The target was the ferredoxin subunit of the bifunctional 3-phenylpropionate/cinnamic acid dioxygenase from Micromonospora sp. KC606. The site comprised its N-terminal strands, a short helix and neighbouring loops, one of them acidic.

Target sequence: MIRVCPVSALSPGESLRVDAEPPIAVFHTEDGEILAIDDTCTHQDASLADGWLEGCEVECPLHGSRFNLRTGRVDAPPAKKPVRTHDVVIEDDHIYVELSDEEPNLPPGVTLGSRS

Starting antibody Fv: VH: QVQLVQSGAEVKKPGASVKVSCKASGYTDINDLLNWVRQAPGQGLEWIGWILPEFGKTKYNEKFKGRVTMTRDTSISTAYMELSRLRSDDTAVYYCATEMFSEGEKYNYWGQGTLVTVSS VL: DIQMTQSPSSLSASVGDRVTITCKASQNIGKFLAWFQQKPGKAPKALIYSASKLFSGVPSRFSGSGSGTDFTLTISSLQPEDFATYYCQQYSNGVFTFGQGTKLEIK

Here is the predicted structure of the unmutated complex.
Amino acid sequence: MIRVCPVSALSPGESLRVDAEPPIAVFHTEDGEILAIDDTCTHQDASLADGWLEGCEVECPLHGSRFNLRTGRVDAPPAKKPVRTHDVVIEDDHIYVELSDEEPNLPPGVTLGSRS
Amino acid sequence: QVQLVQSGAEVKKPGASVKVSCKASGYTDINDLLNWVRQAPGQGLEWIGWILPEFGKTKYNEKFKGRVTMTRDTSISTAYMELSRLRSDDTAVYYCATEMFSEGEKYNYWGQGTLVTVSS
Amino acid sequence: DIQMTQSPSSLSASVGDRVTITCKASQNIGKFLAWFQQKPGKAPKALIYSASKLFSGVPSRFSGSGSGTDFTLTISSLQPEDFATYYCQQYSNGVFTFGQGTKLEIK
Repeated sequence: MIRVCPVSALSPGESLRVDAEPPIAVFHTEDGEILAIDDTCTHQDASLADGWLEGCEVECPLHGSRFNLRTGRVDAPPAKKPVRTHDVVIEDDHIYVELSDEEPNLPPGVTLGSRS
Repeated sequence: QVQLVQSGAEVKKPGASVKVSCKASGYTDINDLLNWVRQAPGQGLEWIGWILPEFGKTKYNEKFKGRVTMTRDTSISTAYMELSRLRSDDTAVYYCATEMFSEGEKYNYWGQGTLVTVSS
Repeated sequence: DIQMTQSPSSLSASVGDRVTITCKASQNIGKFLAWFQQKPGKAPKALIYSASKLFSGVPSRFSGSGSGTDFTLTISSLQPEDFATYYCQQYSNGVFTFGQGTKLEIK
């Protein structure tokens, strides 16, 4: 389980990239949910933590693919494959993430660190 | 035991800058919020801002925006607060503080304070 | 900014008394409130977080309650070492705010 940061460090409307393999993105929605997905857009190598958060969706900053933060599904092209979602646990005012055991969907030309 | 050790007292002229350091010892990385708080003589506590050292993310009290910069060097477990364009009403004791959650209990650590005196 | 107003500004009490200090937020801060104690010439010490949870080593005579906008710190049986100034602090929105403080004097 990854300890991310205090809840007070991630205000509504903000996001944070967490260095994992692959990187994950943590979002605090304006409605008060804290949600985690894979950070790498499945269309091309772009950070979803740098994208546009609207409601419970994030728009990739490169080509405008949109992902649902609760399900990881693609809500708008050009991406075709979902991102993984990860479980978020809030304990004593801190955000923790339990990584999914599933294999990530990476875009063409992107590999995990040492390809393990 | 975790300790936060701050740099020593400083005397500055108006218009100068001051940089206060805060070093963690006792095997605690500064990887939670590190707050900077000041207290002018005879006054209450005033929050200046925080840094999240692992990420370099900062948040500043609007009163100090444009004059304060918080940085860190994670290799030596040290955080810094720099306040520029000093005025006489910046005379205060400056504290760093952090919290740690361990084994179901929450701990609070404060530095010893750094007196910054701004006088002409 | 969220304003934090403490009451009373100061009070005197005797050893053994039950003391209540209040803190009012200008808007709903949920349970994101802490209480601090500061003795003259010393750095502050945290007592309570999340409105009601004690920091490690804080005596059980200290308790906190409230949520939303109205919060209290209670000392159930005042001890001589409780002479201090007490501050509340909100941390709900990433911009932290202290109350103005309450000075507690022991008769």

All structures and binding outcomes described here were computed, and none was measured experimentally. HC and LC denote the binder's heavy and light chains, each numbered sequentially. Each design was compared with its parent, the best design up to that point.

## Design 1

HC N31Q + HC F101R + LC S50Y + LC K53H mainly altered residues facing the acidic loop. HC Phe101 had packed against target Asp92, which formed a salt bridge with LC Lys53, while HC Asn31 and LC Ser50 grazed target Arg3 and Asp93, respectively. Predicted binding was reduced, and the parent was kept. No reliable pose emerged. Disrupted packing and charge pairing at Asp92 may have contributed, although the edits were not separated.

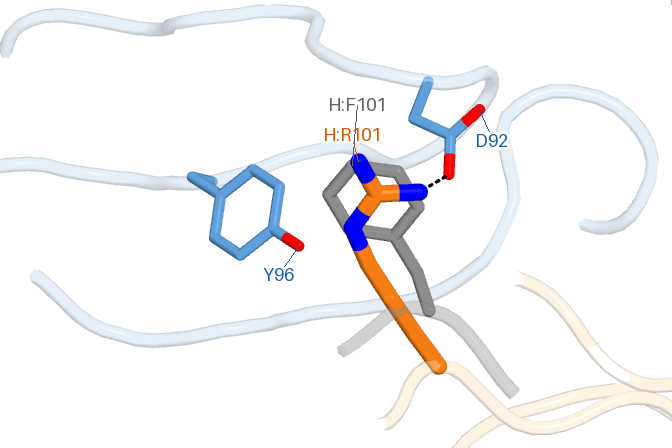
HC F101R is shown near target Asp92 and Tyr96, with the old side chain gray, the new one orange and target residues blue. In every panel, a dashed line is a polar contact in that particular model; some don't hold up in repeat predictions, and the text doesn't count them.

## Design 2

LC G94N added a side chain to a CDR-L3 glycine that lightly touched target Ser8 and Ser11. The edit was predicted to impair binding severely and was discarded. The binder could not be placed with confidence. This close approach may leave no room for asparagine, or the loop may need a backbone conformation that favors glycine.

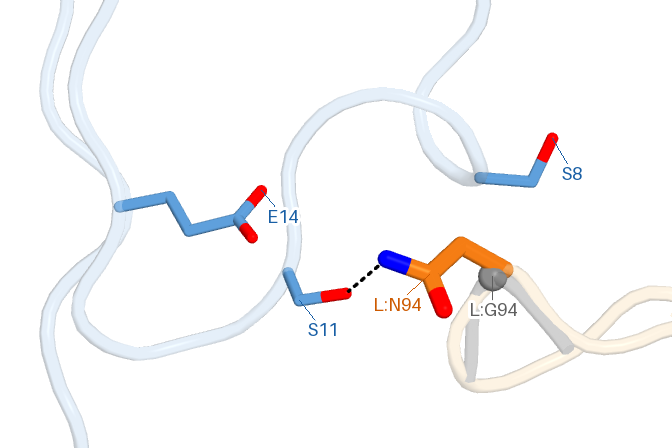
LC G94N is shown with target Ser8, Ser11 and Glu14.

## Design 3

LC F32K replaced a CDR-L1 ring that rested against target Asp93. Predicted binding was essentially unchanged, and the parent was retained. The lysine still packed against Asp93 but formed no salt bridge, and LC Tyr49 lost its hydrogen bond to target Asp92. Its aliphatic stem apparently substituted for the ring, with no net benefit from the charge.

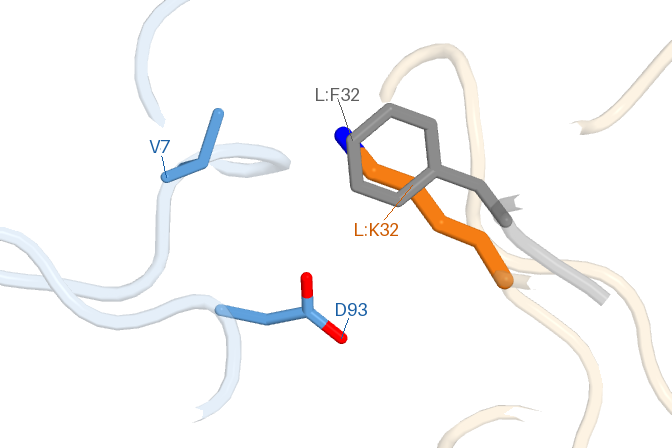
LC F32K is shown with target Val7 and Asp93.

## Design 4

HC E54Q + LC F32N neutralized a CDR-H2 glutamate with no persistent target contact and replaced the ring against target Asp93 with a small amide. The pair underperformed in silico and was dropped. The pose was uncertain, but asparagine may be too short to provide the packing that phenylalanine and lysine offered. An effect of HC E54Q could not be excluded.

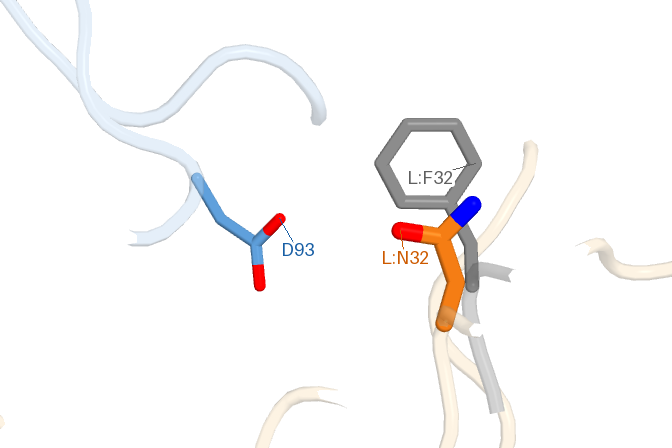
LC F32N is shown beside target Asp93.

## Design 5

HC D32E + HC L33P + HC M100G + HC S102I altered two loops. In CDR-H1, Asp32 had formed a salt bridge with target Arg3 and a hydrogen bond with target His94, and Leu33 had packed against target Pro6. Neither CDR-H3 residue made steady contact. Predicted affinity was lower, so the parent stood. No dependable geometry was obtained. Proline restricts a backbone and glycine loosens it, so either could have disturbed its loop.

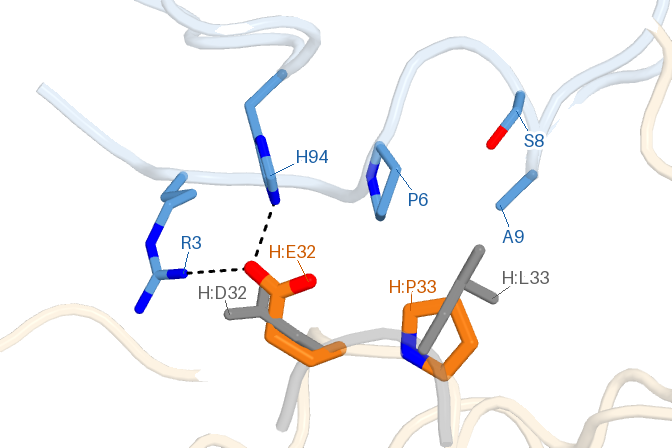
HC D32E + HC L33P is shown with target Arg3, Pro6, Ser8, Ala9 and His94.

## Design 6

HC G56D placed an acid at a CDR-H2 position that made no lasting contact with the target. It was predicted to stabilize the complex and was carried forward. The aspartate made no lasting contact either, so the contacts did not explain the gain.

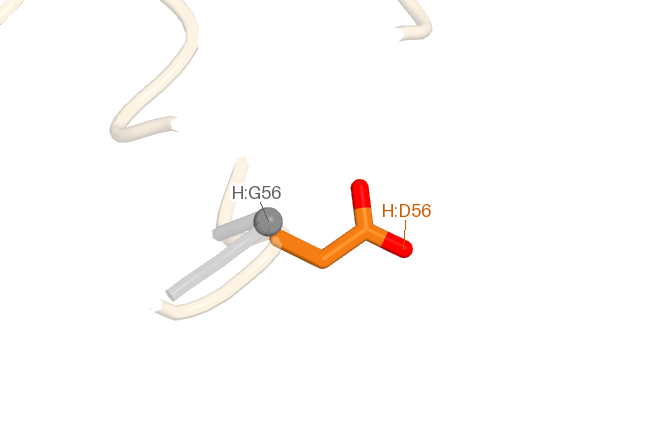
HC G56D is shown, with no target residue near enough to draw.

## Design 7

HC K57P + LC F96I changed two residues around the target's short helix. HC Lys57, in CDR-H2, had hydrogen-bonded to the backbone of target Ala9 and formed a salt bridge with target Glu14, while LC Phe96, in CDR-L3, lay against target Ser8. Predicted affinity was much lower, and neither edit was kept. The binding mode was unresolved. Proline can supply neither of the lysine's interactions, although removing the LC ring may also have been costly.

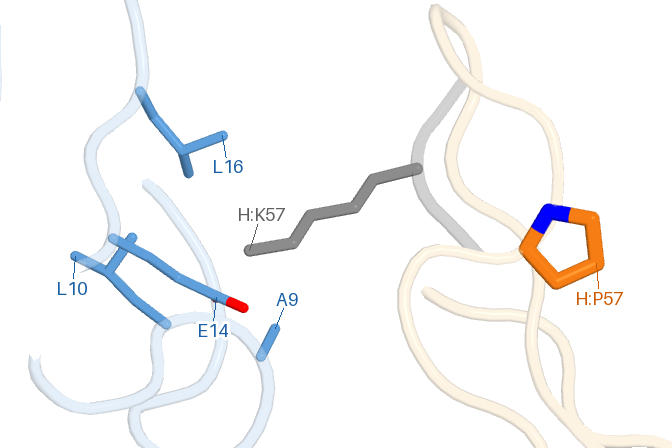
HC K57P is overlaid on the parent's pose with target Ala9, Leu10, Glu14 and Leu16.

## Design 8

HC I30L + HC D32E + HC K106Y + LC F32Y spanned three loops. In the parent, HC Ile30 made no steady contact, HC Asp32 hydrogen-bonded to target His94, and HC Lys106 brushed target Asp92, Asp93 and His94. LC Phe32 packed against target Val7 and Asp93. Predicted binding was improved, and this design became the parent.

HC Glu32 kept the hydrogen bond, packed against His94 and formed a salt bridge with target Arg3. HC Tyr106 also packed against His94, LC Tyr32 lay against Asp93, and HC Leu30 remained uninvolved. Elsewhere, HC Asp29 gained a salt bridge to Arg3, and HC Leu52 gained packing against target Cys5. The longer acid and the new ring beside His94 plausibly improved the fit, but no single edit could be credited.

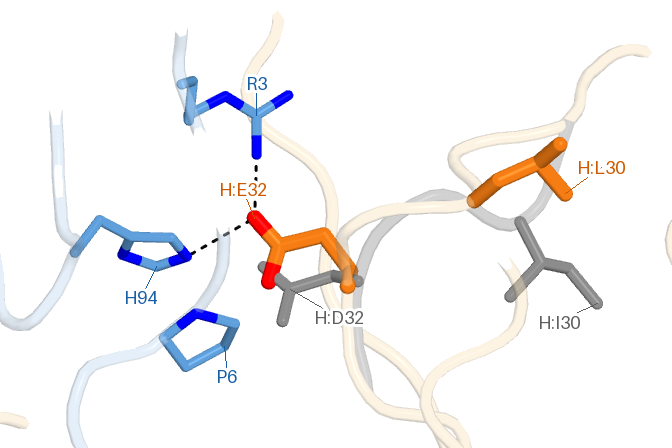
HC D32E + HC I30L is shown with target Arg3, Pro6 and His94.

## Design 9

HC L52K + LC F96I replaced the CDR-H2 leucine against target Cys5 and the ring against target Ser8. The combination was predicted to destabilize the complex strongly and was set aside. New contacts could not be assigned reliably. A charge would probably be unfavorable against the largely nonpolar Cys5, but LC F96I, shared with design 7, was also a possible cause.

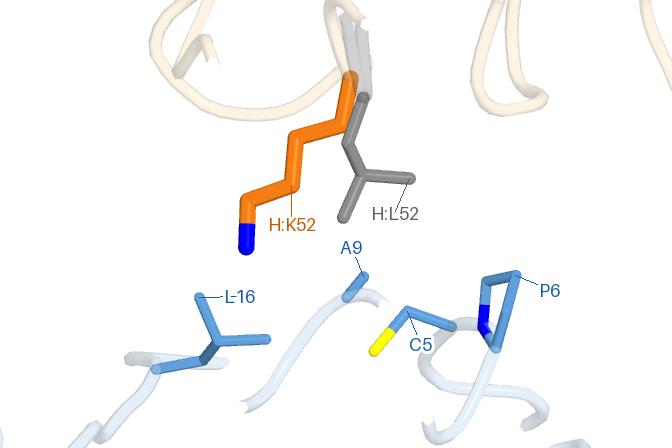
HC L52K is overlaid on the parent's pose with target Cys5, Pro6, Ala9 and Leu16.

## Design 10

HC F101N + LC S50K removed a CDR-H3 ring packed against target Arg3, Asp92 and His94, along with a CDR-L2 serine hydrogen-bonded to target Asp93. Predicted binding was sharply reduced, and the parent was kept. No credible pose was found. Design 1 had changed the same two positions, suggesting that the ring, the small serine or both suited this region better than added positive charge.

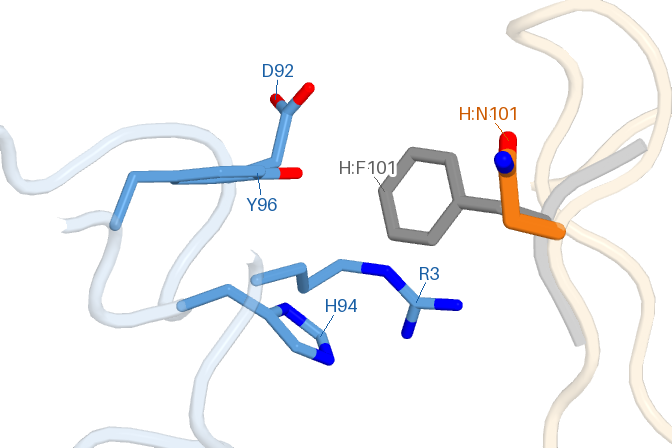
HC F101N is overlaid on the parent's pose with target Arg3, Asp92, His94 and Tyr96.

## Design 11

HC F55I + HC Y106F + LC Y91W + LC F96I exchanged four aromatic residues. HC Phe55 had covered target Leu16 and Val18, HC Tyr106 met target His94, and LC Phe96 met target Ser8. LC Tyr91 had both packed against and hydrogen-bonded to target Asp93. The design underperformed markedly in silico and was discarded. Its placement was uncertain, and lost ring packing or lost hydroxyl groups could have been responsible. Every design containing LC F96I had now fallen steeply, although none isolated it.

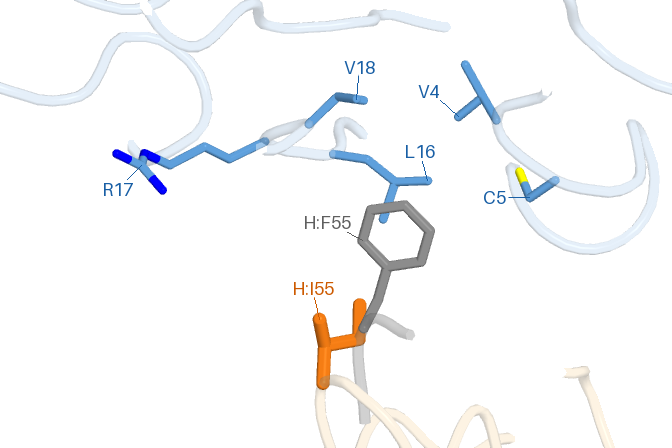
HC F55I is overlaid on the parent's pose with target Val4, Cys5, Leu16, Arg17 and Val18.

## Design 12

HC E54A + LC S92L changed residues in CDR-H2 and CDR-L3 that lacked steady target contacts. Predicted affinity was higher, and both edits were adopted. Neither new side chain engaged the target. HC Asn31 traded its hydrogen bonds with target Arg3 for one to the backbone of target Val4. LC Gly94 gained a backbone-to-backbone hydrogen bond with target Ser8, while LC Phe96 lost its packing there. The benefit may therefore have come from small loop adjustments.

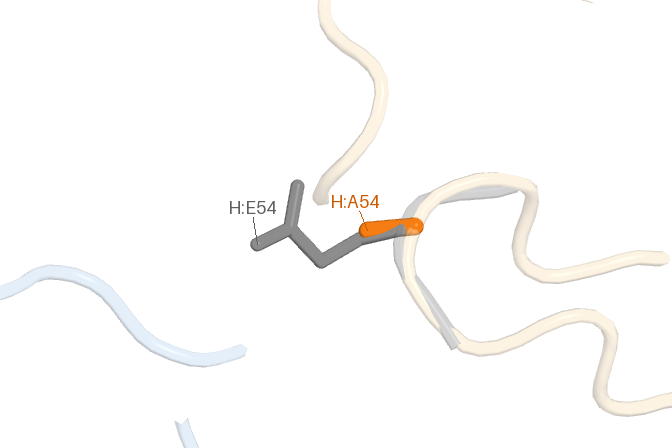
HC E54A is shown, with no target residue within drawing range.

## Design 13

HC S102I introduced a branched hydrophobic side chain at a CDR-H3 position with no persistent target contact. The edit was predicted to impair binding, and the parent was retained. The isoleucine did not engage the target. LC Asn93 gained packing against target Pro12, but the HC Asp29 salt bridge to target Arg3 was lost, as were hydrogen bonds from HC Asn31 and HC Glu32 to target Val4 and His94. This suggested an indirect disturbance of CDR-H1 in this parent.

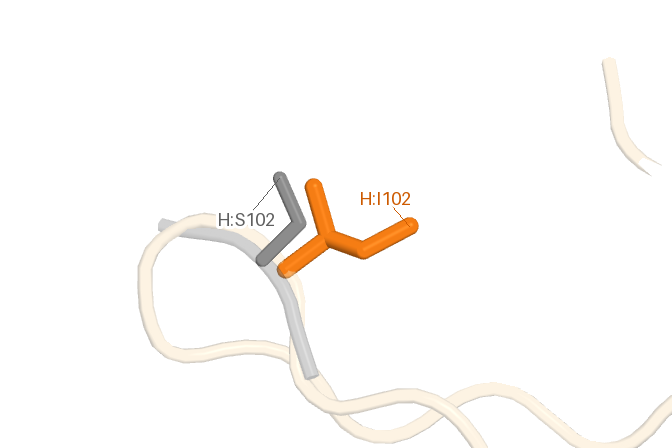
HC S102I is shown, with no target residue close enough to include.

## Design 14

HC T28F + HC S102I paired the same isoleucine with a new ring in CDR-H1. Neither original residue contacted the target steadily. This design outperformed the parent in silico and replaced it. The new side chains also made no steady contact, but the CDR-H1 interactions lost in design 13 were preserved. That comparison attributed the recovery to HC T28F in the presence of HC Ile102, perhaps through support of the CDR-H1 conformation.

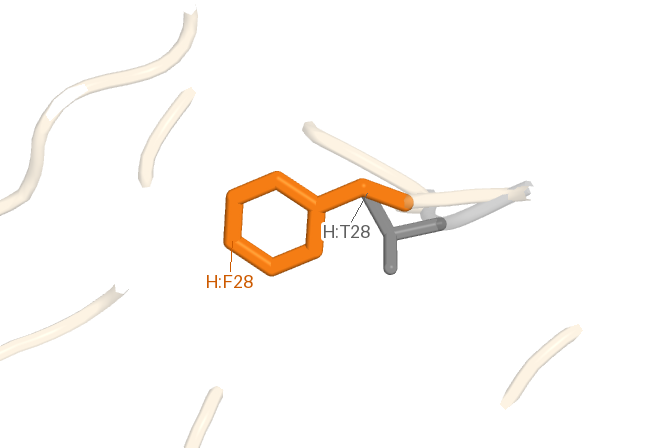
HC T28F is shown, with no target residue near enough to draw.

## Design 15

HC F55L + LC Y49A removed the CDR-H2 ring covering target Leu16 and Val18 and a framework ring resting on target Asp92. Predicted binding was greatly reduced, and both edits were dropped. HC Leu55 reached only Leu16, and LC Ala49 merely grazed target Asp93. HC Phe101 and HC Tyr106 gained contacts with Asp92, but HC Asn31, Leu52 and Phe101 lost theirs with target Val4, Cys5 and Arg3, respectively. Shrinking one or both side chains apparently loosened the hold on the N-terminal strands.

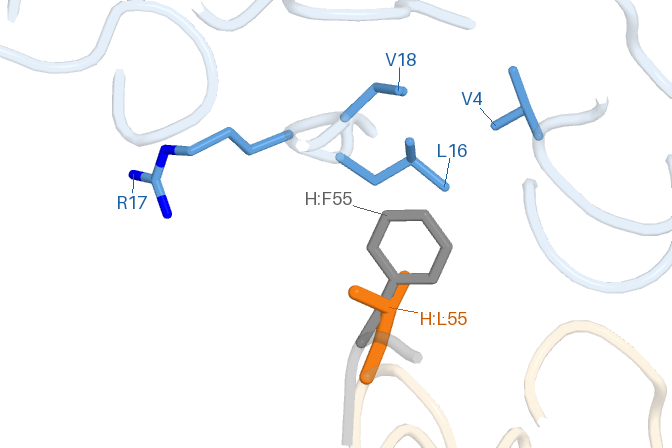
HC F55L is shown with target Val4, Leu16, Arg17 and Val18.

## Design 16

HC E99G removed an acidic CDR-H3 side chain that had no stable target contact. It was predicted to improve binding and was kept. The glycine made no stable contact itself, but HC Leu33 regained packing against target Pro6 and LC Tyr49 regained its hydrogen bond to target Asp92. Reduced bulk or charge may have let neighbouring residues settle against the target.

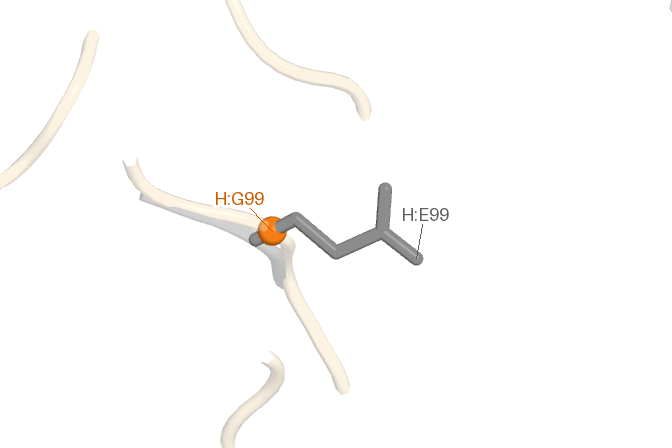
HC E99G is shown, with no target residue close enough to draw.

## Final design and target preferences

Design 16 was the best overall. It far outperformed the starting Fv in silico, and its interface was predicted with confidence. It carried HC T28F + I30L + D32E + E54A + G56D + E99G + S102I + K106Y and LC F32Y + S92L.

Final sequence: VH: QVQLVQSGAEVKKPGASVKVSCKASGYFDLNELLNWVRQAPGQGLEWIGWILPAFDKTKYNEKFKGRVTMTRDTSISTAYMELSRLRSDDTAVYYCATGMFIEGEYYNYWGQGTLVTVSS VL: DIQMTQSPSSLSASVGDRVTITCKASQNIGKYLAWFQQKPGKAPKALIYSASKLFSGVPSRFSGSGSGTDFTLTISSLQPEDFATYYCQQYLNGVFTFGQGTKLEIK

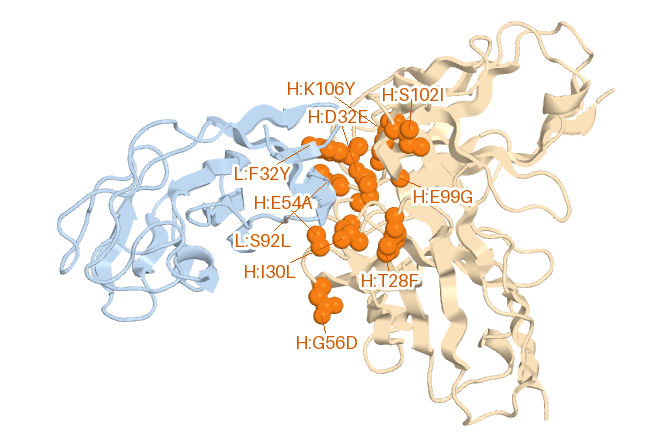
The final complex is shown with the target pale blue, the binder pale orange and side chains that differ from the start as orange spheres.

The predictions favored complementary charges around a largely aromatic interface. Acids at HC 29 and 32 paired with target Arg3, lysines at HC 57 and 59 with target Glu14, and LC Lys53 with target Asp92. Hydrophobic HC Leu33, Trp50, Leu52 and Phe55 covered target Val4, Cys5, Pro6, Ala9, Leu16 and Val18, while rings at HC 101 and 106 met target His94. The acidic loop was served by packing and hydrogen bonds from the tyrosines at LC 32, 49 and 91 and the small LC Ser50. LC Asn93 and Gly94 supplied backbone hydrogen bonds to target Ser11 and Ser8.

The clearest change to avoid was enlarging LC Gly94, as tested with asparagine. Combined edits argued more tentatively against proline in CDR-H1 or CDR-H2, charge at HC 52, bulk at LC 50, and loss of the rings at HC 55, HC 101, LC 49 or LC 96. Extra positive charge facing the acidic loop brought no predicted gain. Overall, the predictions favored preserving the chemistry of the main contacts while varying adjacent loop positions, where an edit's effect could depend on the edits accompanying it.